Binder variants against an EthD domain-containing protein

Target, EthD domain-containing protein: MPAHVSVLYPRKAKFNMDYYLATHMPLVTKHWTQHGLKKYTVTQYDDPESPYSVGCVLEFESLEEFKKAGAAPEAKEVFADIDNFSNEKPSIVAGEVKEAKSTS

Starting binder: SEVERIVEKKQKELEEYVKKGEGFGYLFMEVLQYYDSPEYEKISSFGKKLFKEKDEKYLKIFEEVEKLYEQGNLMNVFSYIIKNQ

A model of the two together, with the target as the first chain:
């Protein structure tokens, strides 16, 4: 089963969505496709009571591949790029997908 | 026991990874995957022994990584590993 990685930016962050989509996510794809990154979904959370304003769910072939990717030297460029679009660091949590089903 | 079987298998794997020259960031994550399991105390004690035998700095780095991992935010874990590689 694949892994889902949730990258969550706090609501207080001054976040540049245009840079994130146009520059950061292509950089992530460039470095992490070799580590089993399969797809990602970026979500903007508009509820002002939500503790996070932006989230990205990355799908990796496995949790092990994600953990290797995050600890690899190539990750340095990915994490250093965060300062170009957010003044706050994200929270990152990851887990194994236990079920994925289409209900239509 | 199943716990003992998992511990023995992982200890062997960790020895092989060290021999292959796997990066210590990867090895840290191989140990930490057991963090909330009954196997963790024995696996982490063995891993710390291996890290110390290679270079005592890796034991110190792992102890900080373990503390950060307990806090649950992988961003801090990866940032610390990258900074100290």
């Amino acid at each position: 089963m694949p892994a889902h990685v949730s990258v969550l930016y706090p609501r207080k962050a001054k976040f540049n969505m245009d840079y994130y989509l146009a520059t950061h996510m292509p950089l992530v794809t460039k470095h992490w496709t070799q580590h089993g990154l399969k797809k990602y979904t970026v979500t903007q959370y508009d509820d002002p009571e939500s503790p996070y304003s932006v989230g990205c769910v990355l799908e990796f072939e496995s949790l092990e591949e994600f953990k290797k990717a995050g600890a690899a030297p190539e990750a340095k460029e990915v994490f250093a790029d965060i300062d170009n679009f957010s003044n706050e660091k994200p929270s990152i949590v990851a887990g194994e997908v236990k079920e994925a089903k289409s209900t239509s | 026991s199943e716990v003992e079987r998992i511990v023995e298998k992982k200890q062997k794997e960790l020895e092989e990874y060290v021999k292959k020259g796997e990066g210590f960031g990867y090895l840290f994550m191989e140990v930490l995957q057991y963090y909330d399991s009954p196997e963790y105390e024995k696996i982490s004690s063995f891993g710390k022994k291996l890290f110390k035998e290679k270079d005592e700095k890796y034991l110190k780095i792992f102890e900080e990584v373990e503390k950060l991992y307990e806090q649950g935010n992988l961003m801090n874990v990866f940032s610390y590993i990258i900074k100290n590689q």

Nothing here is measured; all structures and effects on binding are computed predictions.

1. Met75Trp with Phe78Ala gives a poorer predicted binder than the starting design, which remains the incumbent. In binder helix 5, Met75 rests against target Phe79, Ile82, Pro90 and Ile92, and Phe78 against target Phe66, Gly70 and Phe79. The candidate cannot be placed reliably on the target. Enlarging one side chain while truncating the other may spoil the fit to this nonpolar surface, but their effects cannot be separated.

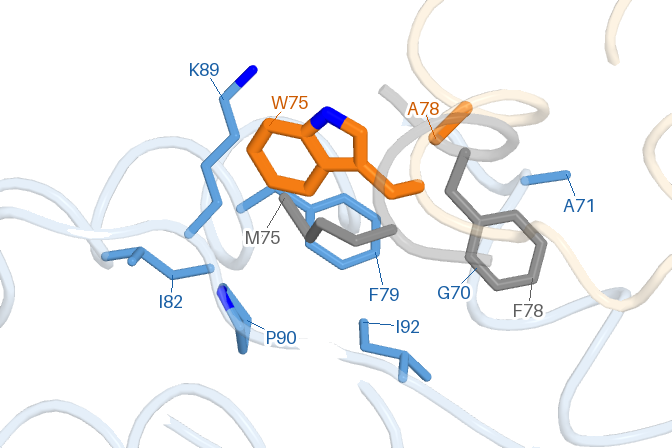
Met75Trp and Phe78Ala, with old side chains gray, new ones orange and target residues, including Phe79 and Ile92, blue. In every panel, a dashed line is a polar contact in that particular model; the text goes by what most predictions agree on, which may be fewer bonds.

2. Asn73Ser with Leu74Ala comes out behind in the prediction. In the incumbent, loop residue Asn73 touches target Ser91 and hydrogen bonds to the backbone of target Ile92. Binder Leu74, in helix 5, lies against that isoleucine and shares a backbone hydrogen bond with it. The candidate has no dependable binding mode, perhaps because shorter side chains support this pairing less well.

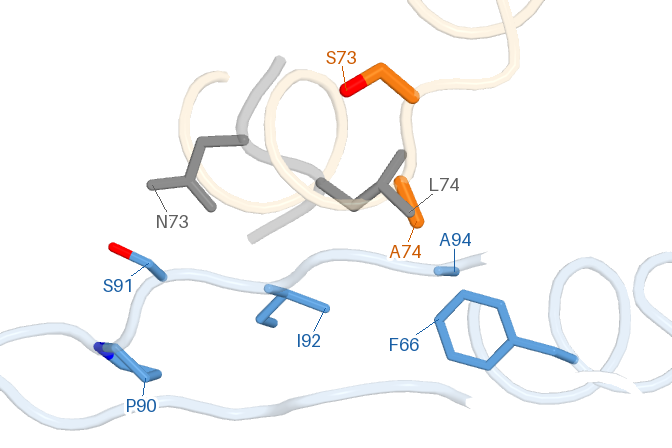
Asn73Ser and Leu74Ala beside target Pro90, Ser91 and Ile92.

3. For Gly25Val with Met75Trp, the predicted effect is negative. Gly25, in binder helix 2, only grazes target Ala71, and the candidate's placement is too uncertain to assign new contacts. Both candidates carrying Trp75 fall behind, suggesting that the indole fits poorly, although valine could also crowd the space left by glycine.

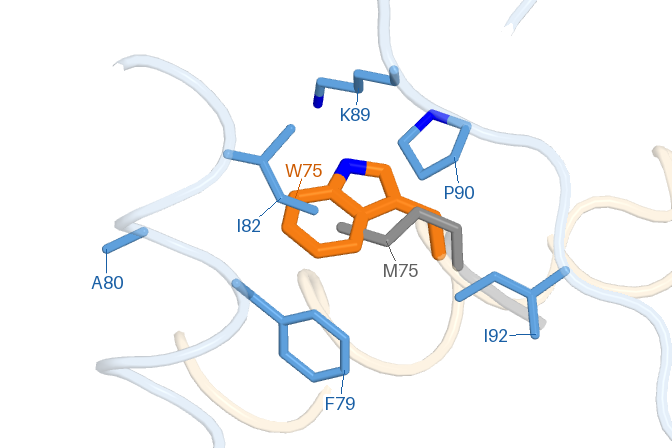
Met75Trp beside target Phe79, Ile82, Pro90 and Ile92.

4. Phe78Thr alone yields a poorer predicted binder. No well-defined complex emerges. The short, branched threonine probably cannot cover target Phe66, Gly70 and Phe79 as the aromatic ring does.

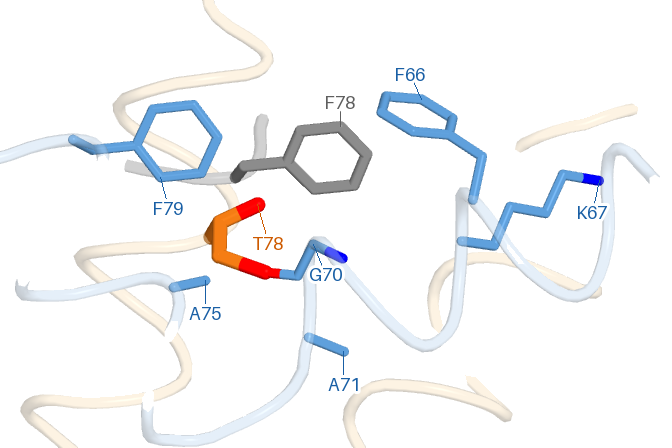
Phe78Thr with target Phe66, Gly70 and Phe79.

5. Ile82His comes out far ahead in the prediction and becomes the incumbent. At this helix 5 position, isoleucine contacts only target Lys76. Histidine also reaches target Ala71, Ala75 and Phe79 and hydrogen bonds to the backbone of target Gly70, so the gain plausibly comes from a compact ring that offers both packing and a polar group. Elsewhere, binder Met29, Leu74 and Phe78 add contacts, and binder Glu30 no longer sits near the like-charged target Glu64. The advance comes despite the loss of the hydrogen bonds to target Ile92.

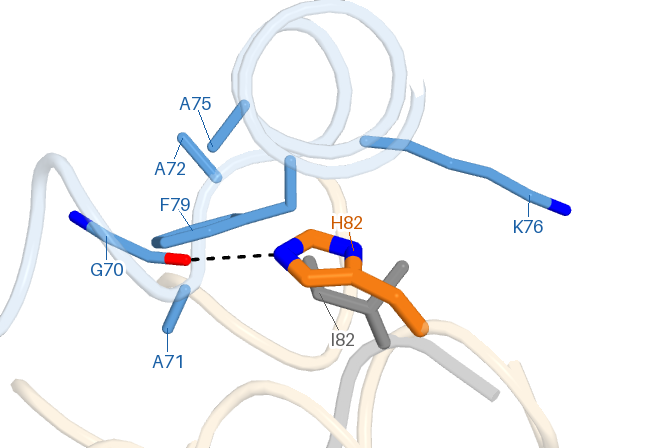
Ile82His among target Gly70, Ala71, Ala75, Lys76 and Phe79.

6. The predicted effect of Gln33Asp is neutral, and the mutation is not kept. Gln33, in binder helix 2, skims target Glu64 and Lys68, whereas aspartate lies against the glutamate and forms a salt bridge with the lysine. Repulsion from the former may cancel attraction to the latter.

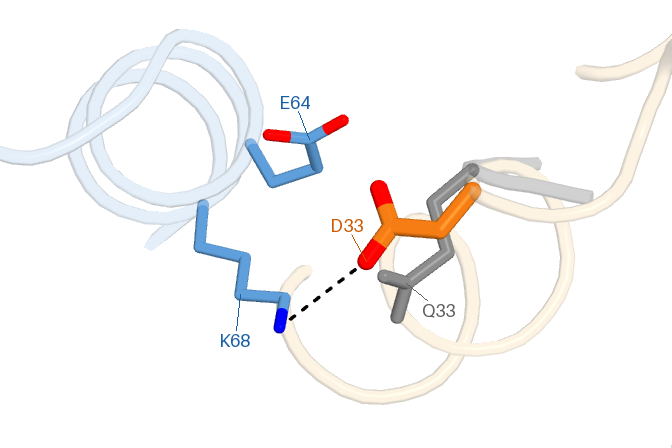
Gln33Asp with target Glu64 and Lys68.

7. Phe78Asp makes a far poorer predicted binder. The incumbent's ring spans target Phe66, Lys67, Gly70, Ala71 and Phe79, while the candidate finds no convincing position. Aspartate presumably gives up this packing and brings a charge that is costly to bury beside aromatic side chains.

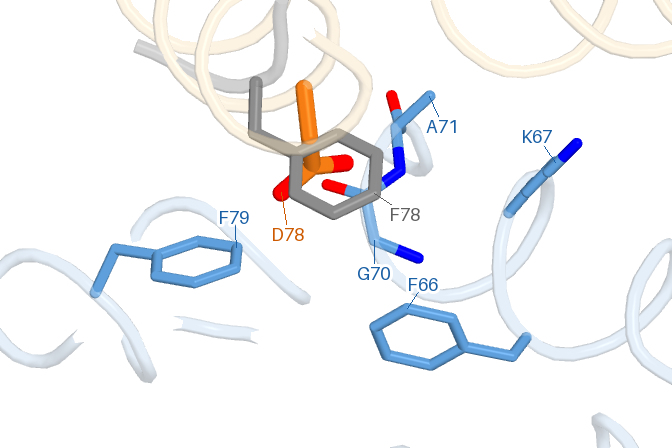
Phe78Asp, overlaid on the incumbent's pose, with target Phe66, Gly70 and Phe79.

8. Phe78Asn with Ile81Val falls far behind in the prediction. Its new contacts cannot be assigned with confidence. Ile81, in binder helix 5, has only marginal contact with target Ala71, so the small polar replacement for binder Phe78 is the likelier cause, in line with the single mutations at that position.

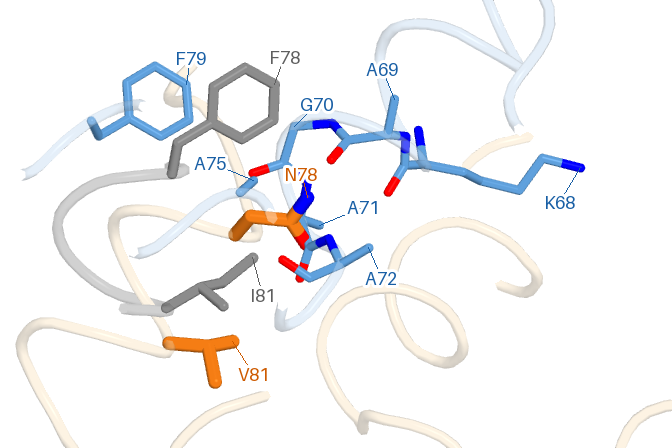
Phe78Asn and Ile81Val, overlaid on the incumbent's pose, with target Gly70, Ala71 and Phe79.

9. Phe78Tyr comes out about level in the prediction, so phenylalanine stays. Tyrosine keeps the same packing partners and adds a hydrogen bond to the backbone of target Lys67. Binder Asn73 and Leu74 regain their hydrogen bonds to target Ile92, but binder Met29, Tyr69 and Leu74 lose some packing. The aromatic ring appears to be what matters, with no net benefit from the hydroxyl.

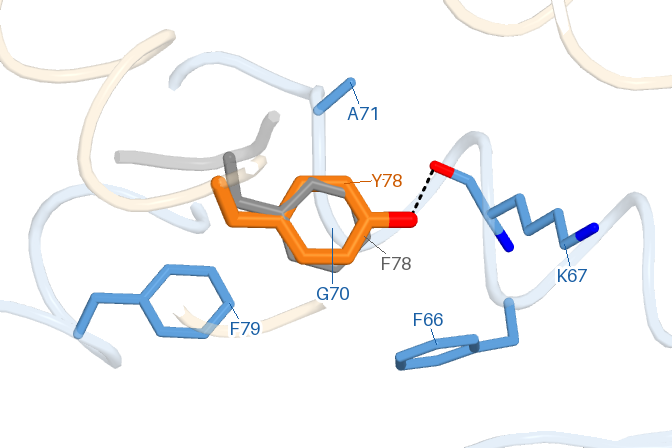
Phe78Tyr among target Phe66, Lys67, Gly70, Ala71 and Phe79.

10. Glu30Ile with Phe78Gly has a strongly negative predicted effect. No reliable complex is obtained. Isoleucine cannot keep the salt bridge from Glu30, in binder helix 2, to target Lys68, while glycine removes the ring and may loosen helix 5. Losing the ring could suffice, although the pair does not isolate it.

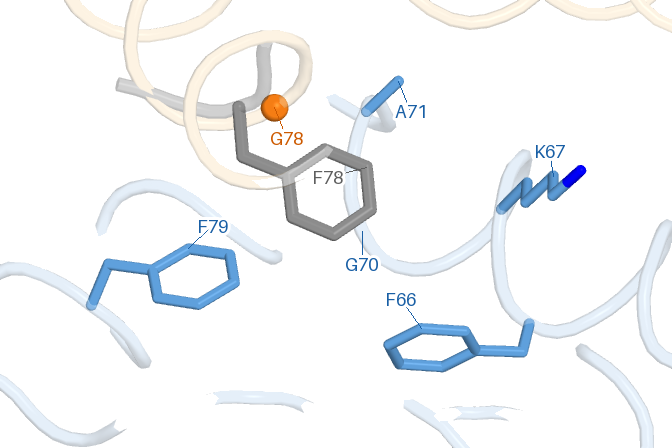
Phe78Gly, overlaid on the incumbent's pose, with target Phe66, Gly70 and Phe79.

11. His82Trp comes out far behind in the prediction. Tryptophan still meets target Ala75, Lys76 and Phe79, but loses the contact with target Ala71 and the hydrogen bond to target Gly70. Binder Met29, Tyr69 and Leu74 also shed contacts. Taken with the isoleucine result, this suggests that the site rewards histidine's size and hydrogen-bonding geometry over nonpolar bulk.

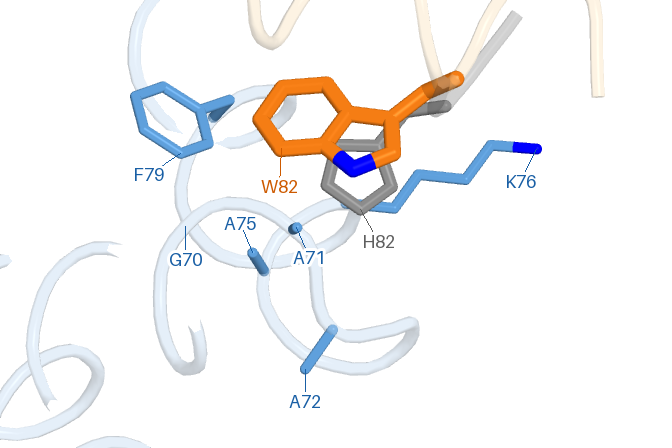
His82Trp with target Gly70, Ala71, Ala75, Lys76 and Phe79.

12. Gln33Asn with Met75Tyr gives a better predicted binder, and both are carried forward. The incumbent's Met75 touches target Phe79 and Ile92; tyrosine extends to target Ile82, Lys89 and Pro90 as well. Binder Asn33 settles against target Glu64, and the hydrogen bonds to target Ile92 return, although binder Met29 and Leu74 lose some packing. Tyrosine's wider coverage is a plausible contributor, but neither mutation is tested alone.

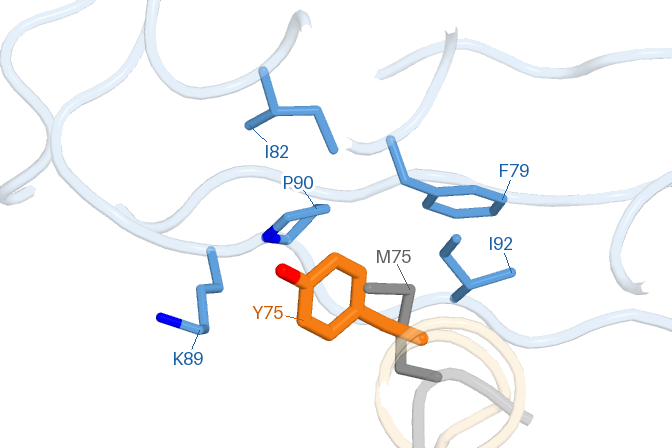
Met75Tyr among target Phe79, Ile82, Lys89, Pro90 and Ile92.

13. The predicted effect of Tyr26Val is positive, making this candidate the incumbent. In binder helix 2, tyrosine contacts target Lys68, whereas valine touches both that lysine and target Ala72. Binder Met29 also regains contact with the lysine. The smaller side chain may let the helix sit more snugly.

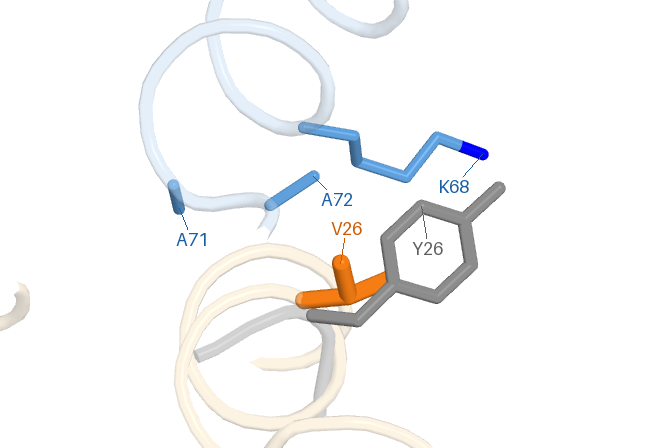
Tyr26Val beside target Lys68, Ala71 and Ala72.

14. Gln85Met leaves predicted binding about unchanged and is not adopted. The binder's terminal glutamine hydrogen bonds to the backbone of target Ala71 and touches target Pro73, while methionine makes no persistent contact. These losses do not explain the tie; interactions at a mobile chain end may simply be worth little.

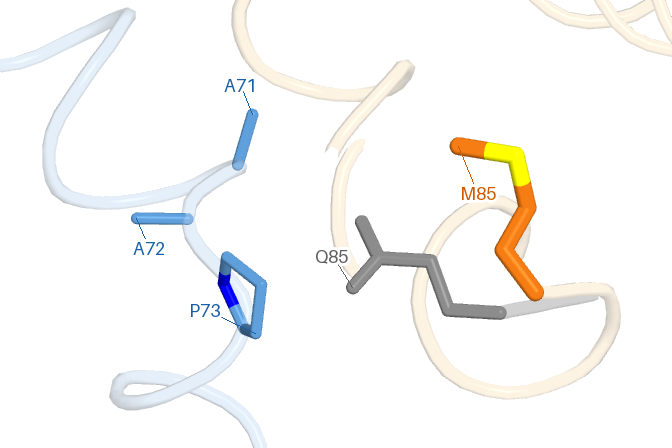
Gln85Met with target Ala71, Ala72 and Pro73.

15. Asn73Phe with Tyr75Ala produces a far poorer predicted binder. Neither new residue engages the target consistently, so binder position 73 loses target Ser91 and Ile92, and position 75 loses target Phe79, Lys89, Pro90 and Ile92. Between them, binder Leu74 loses its packing and backbone hydrogen bond with target Ile92. The whole segment appears to disengage, though each mutation's share is unknown.

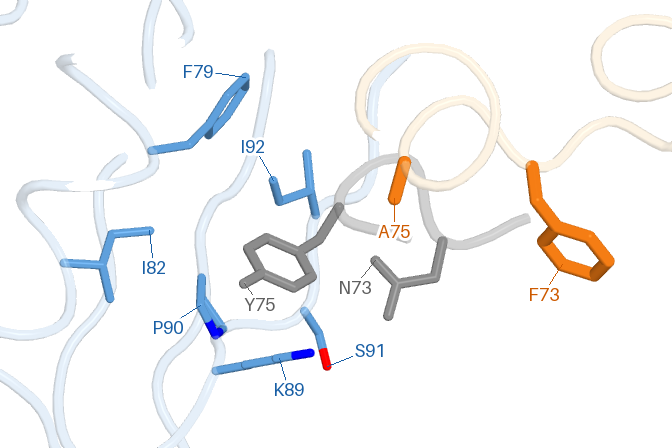
Asn73Phe and Tyr75Ala with target Phe79, Pro90, Ser91 and Ile92.

16. Tyr17Lys with Gly23Pro comes out ahead in the prediction, and both are kept. Tyr17, in binder helix 1, hardly reaches target Lys68, and its replacement has no lasting contact. In a binder loop, Pro23 turns glycine's glancing approach to target Pro73 into packing and may stiffen the backbone. Binder Asn33 gains a hydrogen bond to target Lys67, and binder Tyr75 again touches target Ile82. Binder Met29 and Glu30 lose their contacts with target Lys68, including the salt bridge. Proline offers the more direct explanation, but is not isolated.

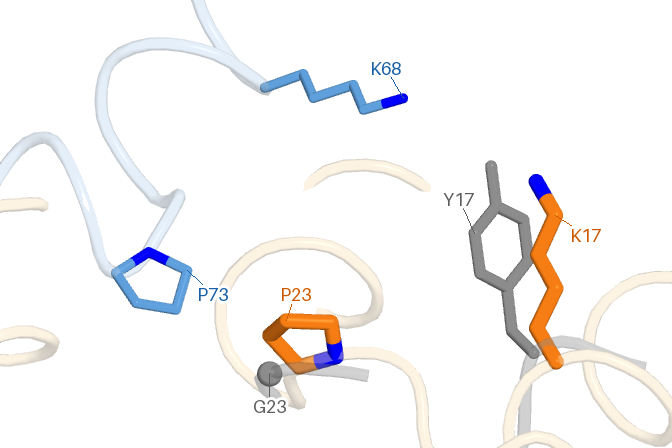
Tyr17Lys and Gly23Pro with target Lys68 and Pro73.

Candidate 16 is the best overall: SEVERIVEKKQKELEEKVKKGEPFGVLFMEVLNYYDSPEYEKISSFGKKLFKEKDEKYLKIFEEVEKLYEQGNLYNVFSYIHKNQ

It carries Tyr17Lys, Gly23Pro, Tyr26Val, Gln33Asn, Met75Tyr and Ile82His. It is a far better predicted binder than the starting design, and its interface is modelled with confidence.

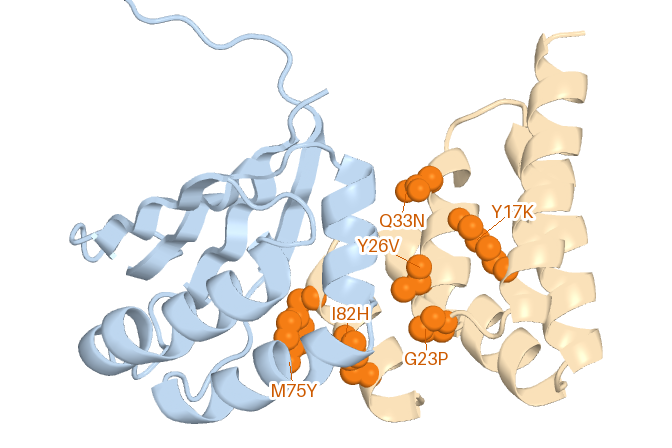
The final complex, with the target pale blue, the binder pale orange and side chains that differ from the start as orange spheres.

Against this target, the predictions favor an interface built on binder helix 5. Position 78 needs an aromatic ring, phenylalanine or tyrosine, over target Phe66, Gly70 and Phe79. Position 82 does best with histidine, which packs while hydrogen bonding to the backbone of target Gly70. Paired mutations support tyrosine at 75, against target Phe79, Pro90 and Ile92, and keeping binder Asn73 and Leu74 to bond with the target strand at Ile92.

Around this core, the predictions favor a compact valine at binder position 26 and, less certainly, proline at 23 and asparagine at 33. They disfavor small or charged residues at 78, isoleucine or tryptophan at 82 and, on paired evidence only, tryptophan or alanine at 75. A peripheral salt bridge from position 33 or hydrogen bond from position 85 brings no clear predicted advantage.